# Substitutions in a minibinder against a KSB1 oxidoreductase

The target is an oxidoreductase, or possibly one domain of it, from a candidate division KSB1 bacterium.

Target sequence: MISKSSSSMTLRQLEKNAKAFFDSGYNCAESILTAILEAFAEEIPRDVPRSASAFGGGIGGSHDGPCGALSGGVIAIGYLLGRAQPGENLAAAKAIAAKFQQRHNDFYGTTNCRELLDKFGSQEDDRKCQEMVGKMAGVLARLLQDHGLKMRR

Starting binder: MTLEEILERYEKVYDRADQNENLSFEARSYLFDLFFDLETAVNRYNEEDEEYSLERIEAILLEAERKLDEFEEEEEAQ

Co-folded model of the target and the binder:
């Protein structure tokens, strides 16, 4: 008899969660940050999306600067693997962030918000942005797992 | 194979791998790298990038299916 069956969250479920946050009204950066931290963080901060809120639509809704899925994911990497003060090791956080940006660029051909929106077209912006949030949440979760982190839920 | 047929089989192999808690760390890493490559190739094929063909996408799918079968046989031999 198995004394306890462990059922961990799948990458598909994490992708769906990130898309659901976006559907609920979070921006791209808030959505991916919240989904990743809920899956991986030991303690979930009370107001998780606040650090990402000013991203989305690039930076500040300007459509310039990085995609919100990229910036929100980078904030999540910093939370999980960053440092509290100078002198502490950043190698893992930097390597994962660089790979995350590379994979975003590989899949979509650009990480720039305006270029992505031009590529997606106006009639499909919300749906394609939502799919991108889910896709990139899964990509980041895989990179975190490859580094040895485990989904806690 | 058509893209629709490829995607249908892809969903199955992905779900098998994603839900299999017994795969080794190395096996999961290998498979999910292939899955990313397949999804990227599909996306770029749909954007009409000539470097990505249905033949290329199919080859990735077949490799992922073959390797998952191999990995699962190894875990069952335990």
């Amino acid at each position: 008899m198995i004394s306890k069956s462990s059922s961990s969250m799948t990458l598909r479920q994490l992708e769906k969660n990130a898309k659901a946050f976006f559907d609920s009204g979070y921006n791209c950066a808030e959505s991916i940050l919240t989904a990743i931290l809920e899956a991986f963080a030991e303690e979930i901060p009370r107001d998780v999306p606040r650090s990402a809120s000013a991203f989305g639509g690039g930076i500040g809704g300007s459509h310039d600067g990085p995609c919100g899925a990229l910036s929100g994911g980078v904030i999540a990497i910093g939370y999980l693997l960053g440092r509290a003060q100078p002198g502490e090791n950043l190698a893992a956080a930097k390597a994962i962030a660089a790979k995350f940006q590379q994979r975003h660029n590989d899949f979509y051909g650009t990480t720039n918000c305006r270029e992505l929106l031009d590529k997606f077209g106006s009639q499909e912006d919300d749906r394609k942005c939502q799919e991108m949030v889910g896709k990139m949440a899964g990509v980041l979760a895989r990179l975190l797992q490859d580094h040895g982190l485990k989904m806690r839920r | 194979m058509t893209l629709e047929e490829i995607l249908e089989r892809y969903e199955k192999v992905y779900d098998r791998a994603d839900q299999n808690e017994n795969l080794s760390f190395e096996a999961r890493s290998y498979l999910f790298d292939l899955f990313f490559d397949l999804e990227t190739a599909v996306n770029r094929y749909n954007e009409e990038d000539e470097e990505y063909s249905l033949e290329r996408i199919e080859a990735i799918l077949l490799e992922a299916e073959r390797k998952l079968d191999e990995f699962e046989e190894e875990e069952e031999a335990q």

All structures and binding changes here are computed predictions, not laboratory measurements.

1. The binder's Glu11 forms a salt bridge with target Arg12, and its Arg28 sits near the like charge of target Arg142. Would p.Glu11Thr/p.Arg28Gln compromise the hold on the target? Unlikely; predicted binding stays about the same, and the starting design remains the baseline. Thr11 makes no steady contact and Gln28 only grazes Arg142. Perhaps lost attraction and relieved repulsion cancel, or neither matters much.

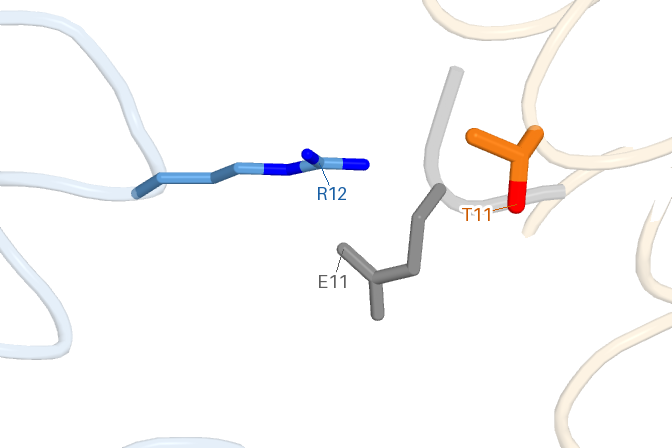
The p.Glu11Thr site beside target Arg12, with the old side chain gray, the new one orange and target residues blue. These views use one predicted model apiece and draw its polar contacts as dashes; a bond that most other predictions lack is treated as absent in the text.

2. Glu39, in the binder's second helix, rests against target Lys135 and pairs with its charge. What verdict would you give p.Glu39Ile? Strongly unfavourable; predicted binding falls far below the baseline. The mutant has no reliable docked position, plausibly because isoleucine cannot replace the salt bridge.

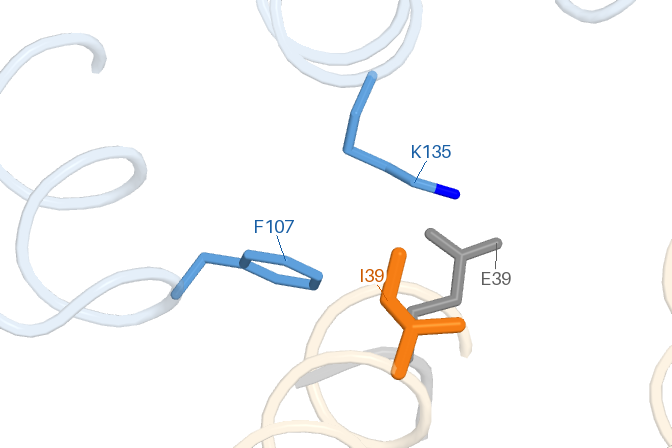
The p.Glu39Ile site with target Phe107 and Lys135.

3. The binder's loop residue Glu21 brushes target Ser6 and Ser8, while Glu47 pairs with target Lys119. Is p.Glu21Gln/p.Glu47Asp one to keep or cut, or are you indifferent? Indifferent; predicted binding is flat, and the baseline stands. Gln21 has no lasting contact, but the shorter Asp47 preserves both charge and salt bridge, which may explain the tolerance.

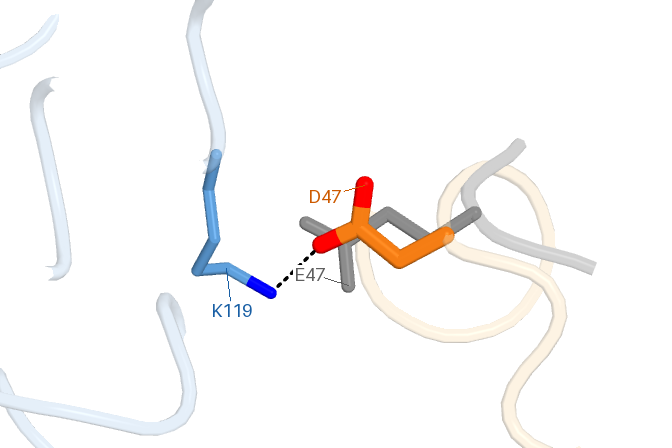
The p.Glu47Asp site with target Lys119.

4. Binder Phe32 lies against target Leu11 and Arg142, and Glu39 pairs with target Lys135. Would p.Phe32His/p.Glu39Ala loosen the hold? Yes, severely, by prediction, so it is dropped. No dependable binding arrangement emerges. Histidine offers less hydrophobic surface and alanine has no charge, but their shares of the loss cannot be separated.

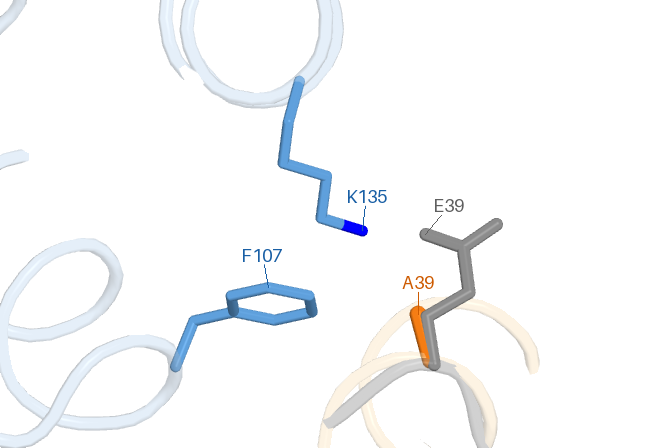
The p.Glu39Ala site with target Phe107 and Lys135, with the mutant laid onto the baseline's pose.

5. Gln19, in the binder's first helix, skims target Thr10, and Phe25, in the second, leans on target Asp146. How would you judge p.Gln19Glu/p.Phe25Gln? Favourably; predicted binding rises, and this becomes the baseline. Glu19 still only skims Thr10, whereas Gln25 hydrogen-bonds to the backbone of target Gln145 and Asp146. An amide probably suits this polar helix end better than a ring, though neither substitution is tested alone.

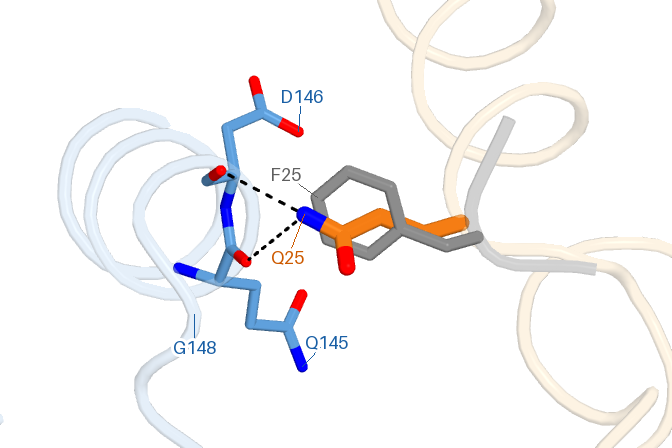
The p.Phe25Gln site with target Gln145, Asp146 and Gly148.

6. Binder Tyr14 lies along target Arg12, and Arg28, still near target Arg142, now hydrogen-bonds to target Gln145. What is your call on p.Tyr14Gln/p.Arg28His? Cut it; predicted binding worsens. Gln14 and His28 hardly reach Arg12 and Arg142, respectively. Binder Asp18 also loses its packing against target Thr10 and Leu11 and its bond to the Leu11 backbone, suggesting that the first helix sits less snugly.

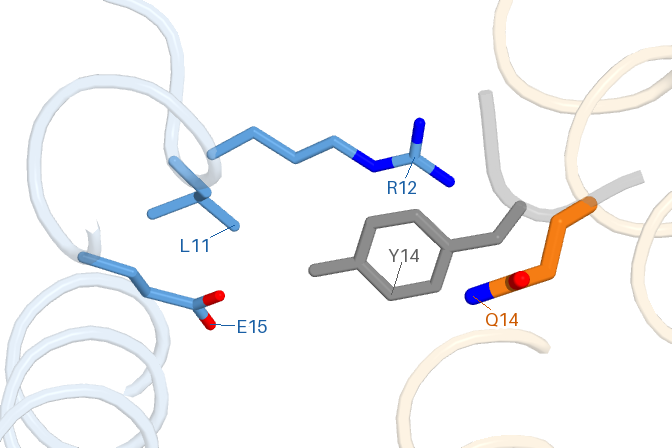
The p.Tyr14Gln site with target Leu11, Arg12 and Glu15.

7. Binder Arg28 bonds to target Gln145, while Asp33 forms a salt bridge with target Arg103 near the like-charged target Asp146. Would p.Arg28Tyr/p.Asp33Ile weaken the grip? Yes; the predicted loss is large, and the baseline stays. Tyr28 just brushes target Leu11 and Gln145, Ile33 finds no steady partner, and binder Gln25 loses its bond to Asp146. The missing salt bridge is a plausible cause, but it is not isolated.

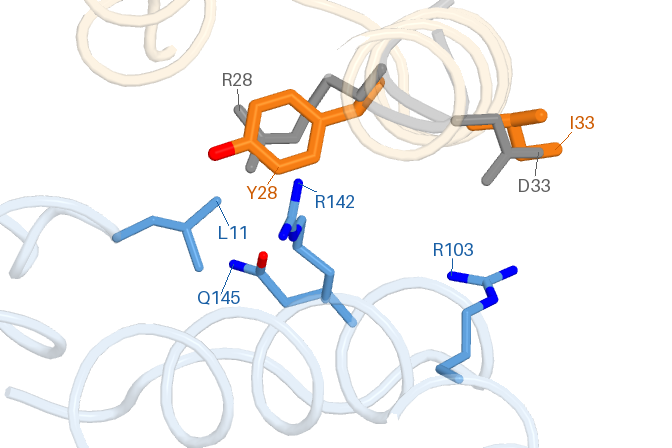
The p.Arg28Tyr/p.Asp33Ile sites with target Leu11, Arg103, Arg142 and Gln145.

8. Asn43, in the binder's second helix, touches target Phe107 and hydrogen-bonds to its backbone. What verdict does p.Asn43Arg deserve? Favourable; predicted binding goes up, giving a new baseline. Arg43 retains those contacts and extends to target Tyr108. Its long side chain probably covers the aromatic patch better, outweighing the loss of binder Thr40's packing on Phe107 and Glu47's salt bridge to target Lys119.

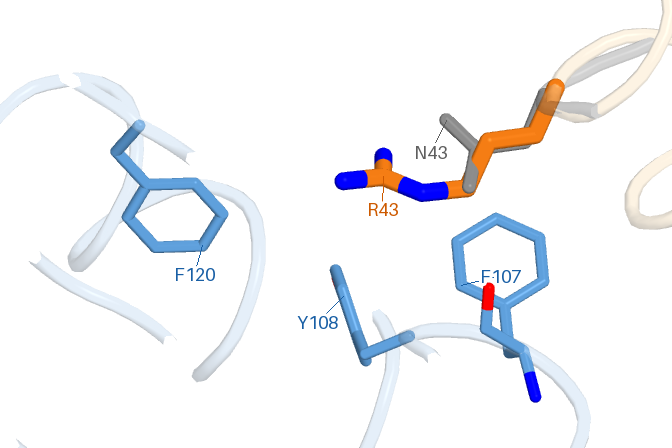
The p.Asn43Arg site with target Phe107, Tyr108 and Phe120.

9. Binder Glu21 now hydrogen-bonds to the backbone of target Ser8, and Phe36 nestles among target Arg103, Asp106, Phe107, Lys135 and Val139. Would you keep p.Glu21Gly/p.Phe36Tyr? No, cut it; predicted binding drops steeply. Gly21 loses the bond. Tyr36 bonds to the Arg103 backbone but packs only against Arg103 and Phe107, while binder Arg28 bonds to target Gln145. Either substitution could be responsible on this evidence.

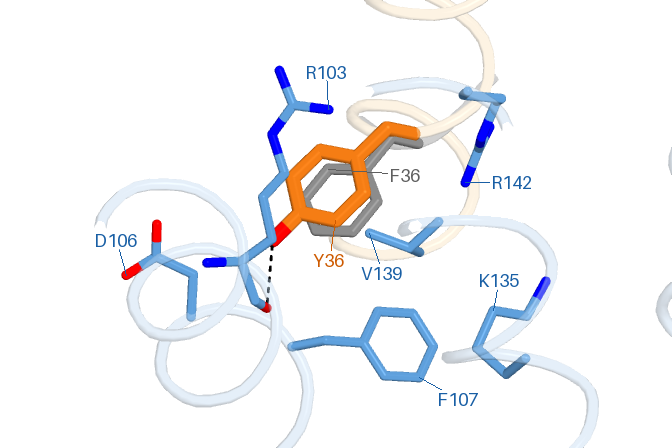
The p.Phe36Tyr site with target Arg103, Phe107, Lys135 and Val139.

10. Binder Phe36 occupies that same pocket between the target's helices. Would p.Phe36Tyr alone compromise the hold? Yes; predicted binding is far weaker, and the mutant is set aside. Tyr36 bonds to the backbone of target Arg103 and packs against that residue only. New links from binder Arg28 to target Gln145 and binder Asp33 to target Arg142 do not compensate. The added hydroxyl seems to keep the ring from seating properly.

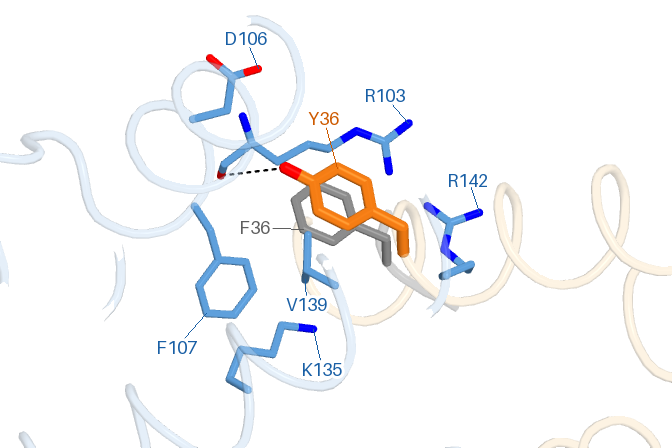
The p.Phe36Tyr site with target Arg103, Asp106, Phe107 and Val139.

11. Glu75, in the binder's third helix, has no steady target contact, whereas Phe36 fills the pocket. How would you rate p.Phe36Tyr/p.Glu75Ala? Very unfavourably; predicted binding falls sharply, and the baseline holds. Ala75 makes no contact either, and Tyr36 now rests on target Val139 and Arg142. Tyrosine settles differently in each mutant, consistent with a poor fit.

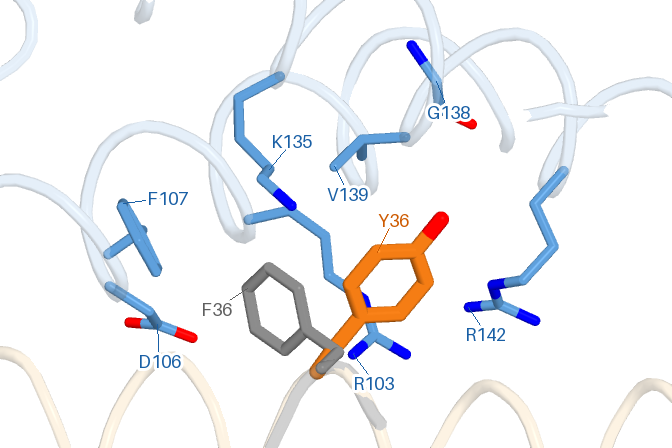
The p.Phe36Tyr site with target Phe107, Gly138, Val139 and Arg142.

12. Binder Glu73, also in the third helix, does not engage the target. Keep, cut or indifferent for p.Glu73Ala? Indifferent; predicted binding hardly moves, and the baseline is unchanged. Ala73 is likewise out of contact, so there is probably little to gain or lose.

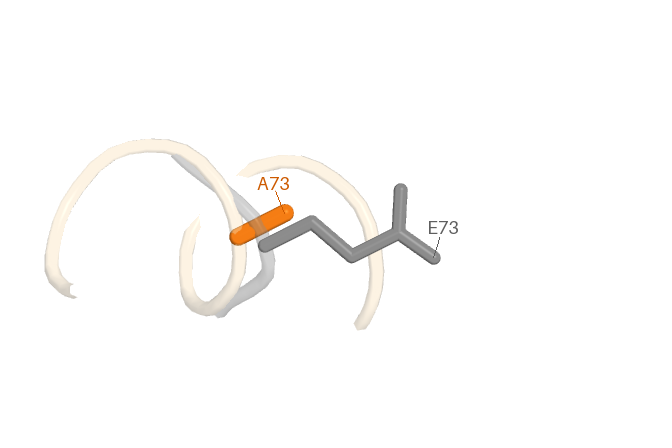
The p.Glu73Ala site, with no target residue close enough to draw.

13. Binder Ser29 lightly touches target Arg142 and Asp146, while Arg43 covers target Phe107 and Tyr108. Would p.Ser29Asp/p.Arg43Pro undermine the hold? Yes, by a wide predicted margin, so it goes no further. Asp29 pairs with Arg142 but sits near the like-charged Asp146. Pro43 loses the aromatic patch, and binder Phe36 leaves target Lys135, although binder Arg28 bonds to target Gln145. Proline may also distort the helix, but neither substitution can be blamed alone.

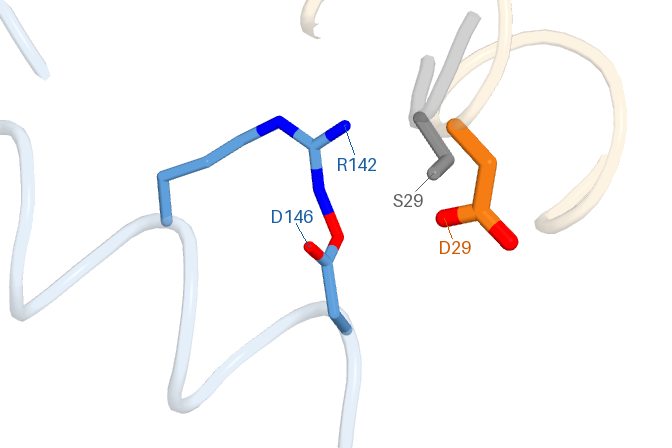
The p.Ser29Asp site with target Arg142 and Asp146.

14. Binder Glu39 still pairs with target Lys135. What is your verdict on p.Glu39Ile in the present baseline? Unfavourable; predicted binding goes down, though less drastically than before, and the mutant is dropped. Ile39 packs against target Phe107. Binder Phe36 trades target Asp106 and Lys135 for Arg142, and binder Arg44 loses its bond to the Asp106 backbone. Binder Tyr14 and Gln25 gain hydrogen bonds to target Glu15 and Arg142, respectively, yet these apparently cannot replace the charge pair.

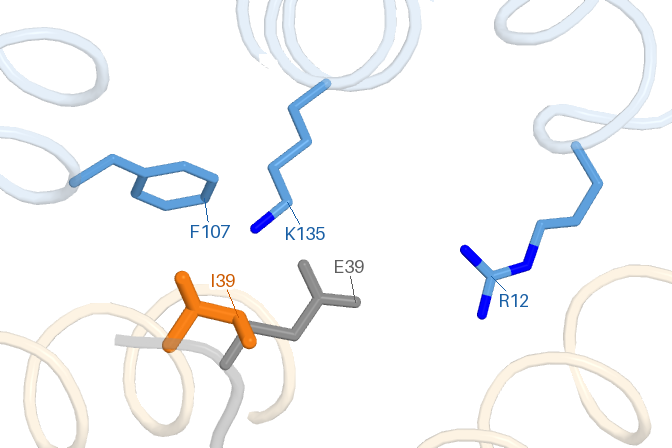
The p.Glu39Ile site with target Arg12, Phe107 and Lys135.

15. Binder Glu21 bonds to the backbone of target Ser8. What is your call on p.Glu21Gly alone? Indifferent; predicted binding is level, and the baseline stays. Gly21 makes no steady contact, so the loop bond appears dispensable. This points to Tyr36 as the main problem in mutant 9.

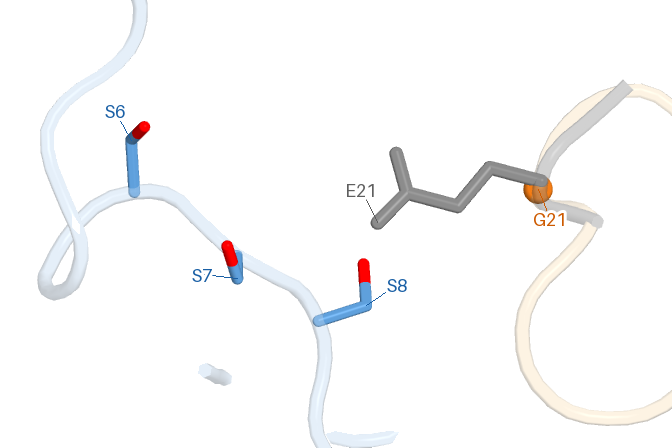
The p.Glu21Gly site with target Ser6, Ser7 and Ser8.

16. Tyr45 lies in the binder's second helix without a steady target partner. Would p.Tyr45His compromise the hold? Unlikely; predicted binding is about the same, so the baseline remains. His45 finds no partner either, suggesting that this position contributes little to the interface.

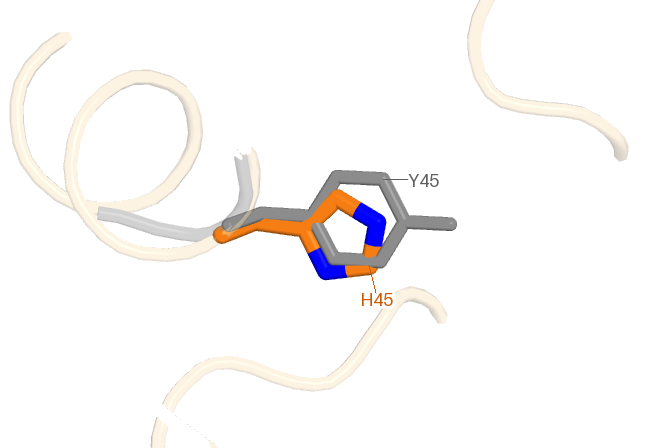
The p.Tyr45His site, with no target residue near enough to show.

17. Binder Glu21 reaches the backbone of target Ser8, and Glu39 pairs with target Lys135. What verdict would you give p.Glu21Gly/p.Glu39Ile? Strongly unfavourable; predicted binding plunges, and the baseline stands. The mutant cannot be placed on the target with confidence. The loss exceeds that of p.Glu39Ile alone in this baseline, so the loop may matter once the salt bridge is gone, although no contacts are available to confirm that.

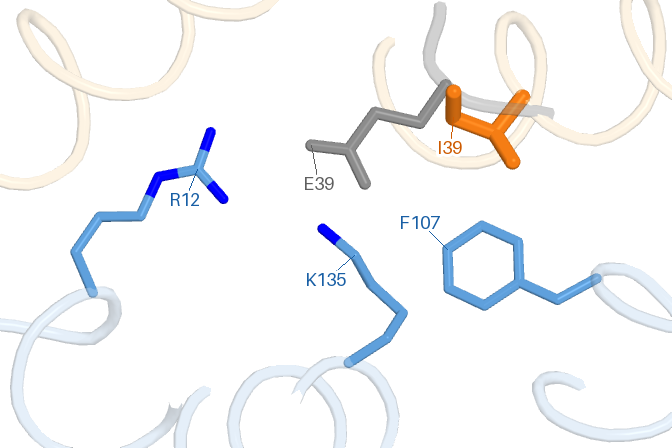
The p.Glu39Ile site with target Arg12, Phe107 and Lys135.

The best design is mutant 8, which carries p.Gln19Glu/p.Phe25Gln/p.Asn43Arg. It is predicted to bind far better than the starting design, with a confidently modelled interface.

Final binder: MTLEEILERYEKVYDRADENENLSQEARSYLFDLFFDLETAVRRYNEEDEEYSLERIEAILLEAERKLDEFEEEEEAQ

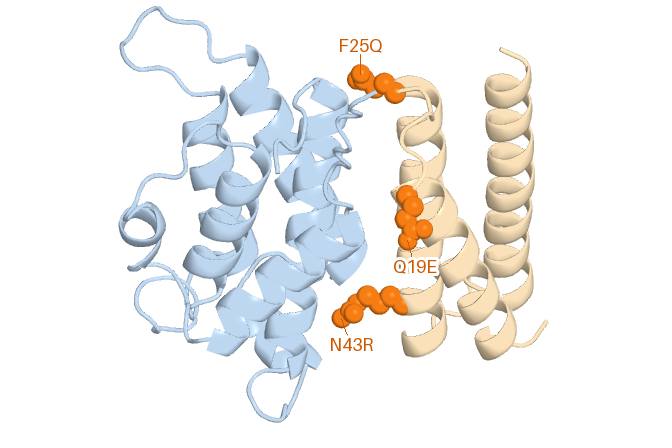
The final complex, with the target pale blue, the binder pale orange and the side chains that differ from the start as orange spheres.

What does this target want from a binder? The predictions favour a second helix with phenylalanine at 36 in the pocket by target Phe107 and Val139, glutamate at 39 opposite target Lys135, and arginine at 43 across target Phe107 and Tyr108. Glutamine at 25, bonding to the backbone of target Asp146, is also favoured, though tested only together with Glu19.

With less direct evidence, they favour keeping binder Phe32 against target Leu11 and Arg142, binder Asp33 opposite target Arg103, and binder Tyr14 along target Arg12. The binder's Asp15 and Asp18 also engage the target's Thr10 to Arg12 stretch, and its Arg44 bonds to the backbone of target Asp106 and Phe107, but these positions are never varied.

Binder positions 45 and 73 tolerate the substitutions tried, as does 21 while the rest of the interface is intact. The predictions argue against tyrosine at 36, an uncharged hydrophobic side chain at 39 and, less certainly, proline at 43.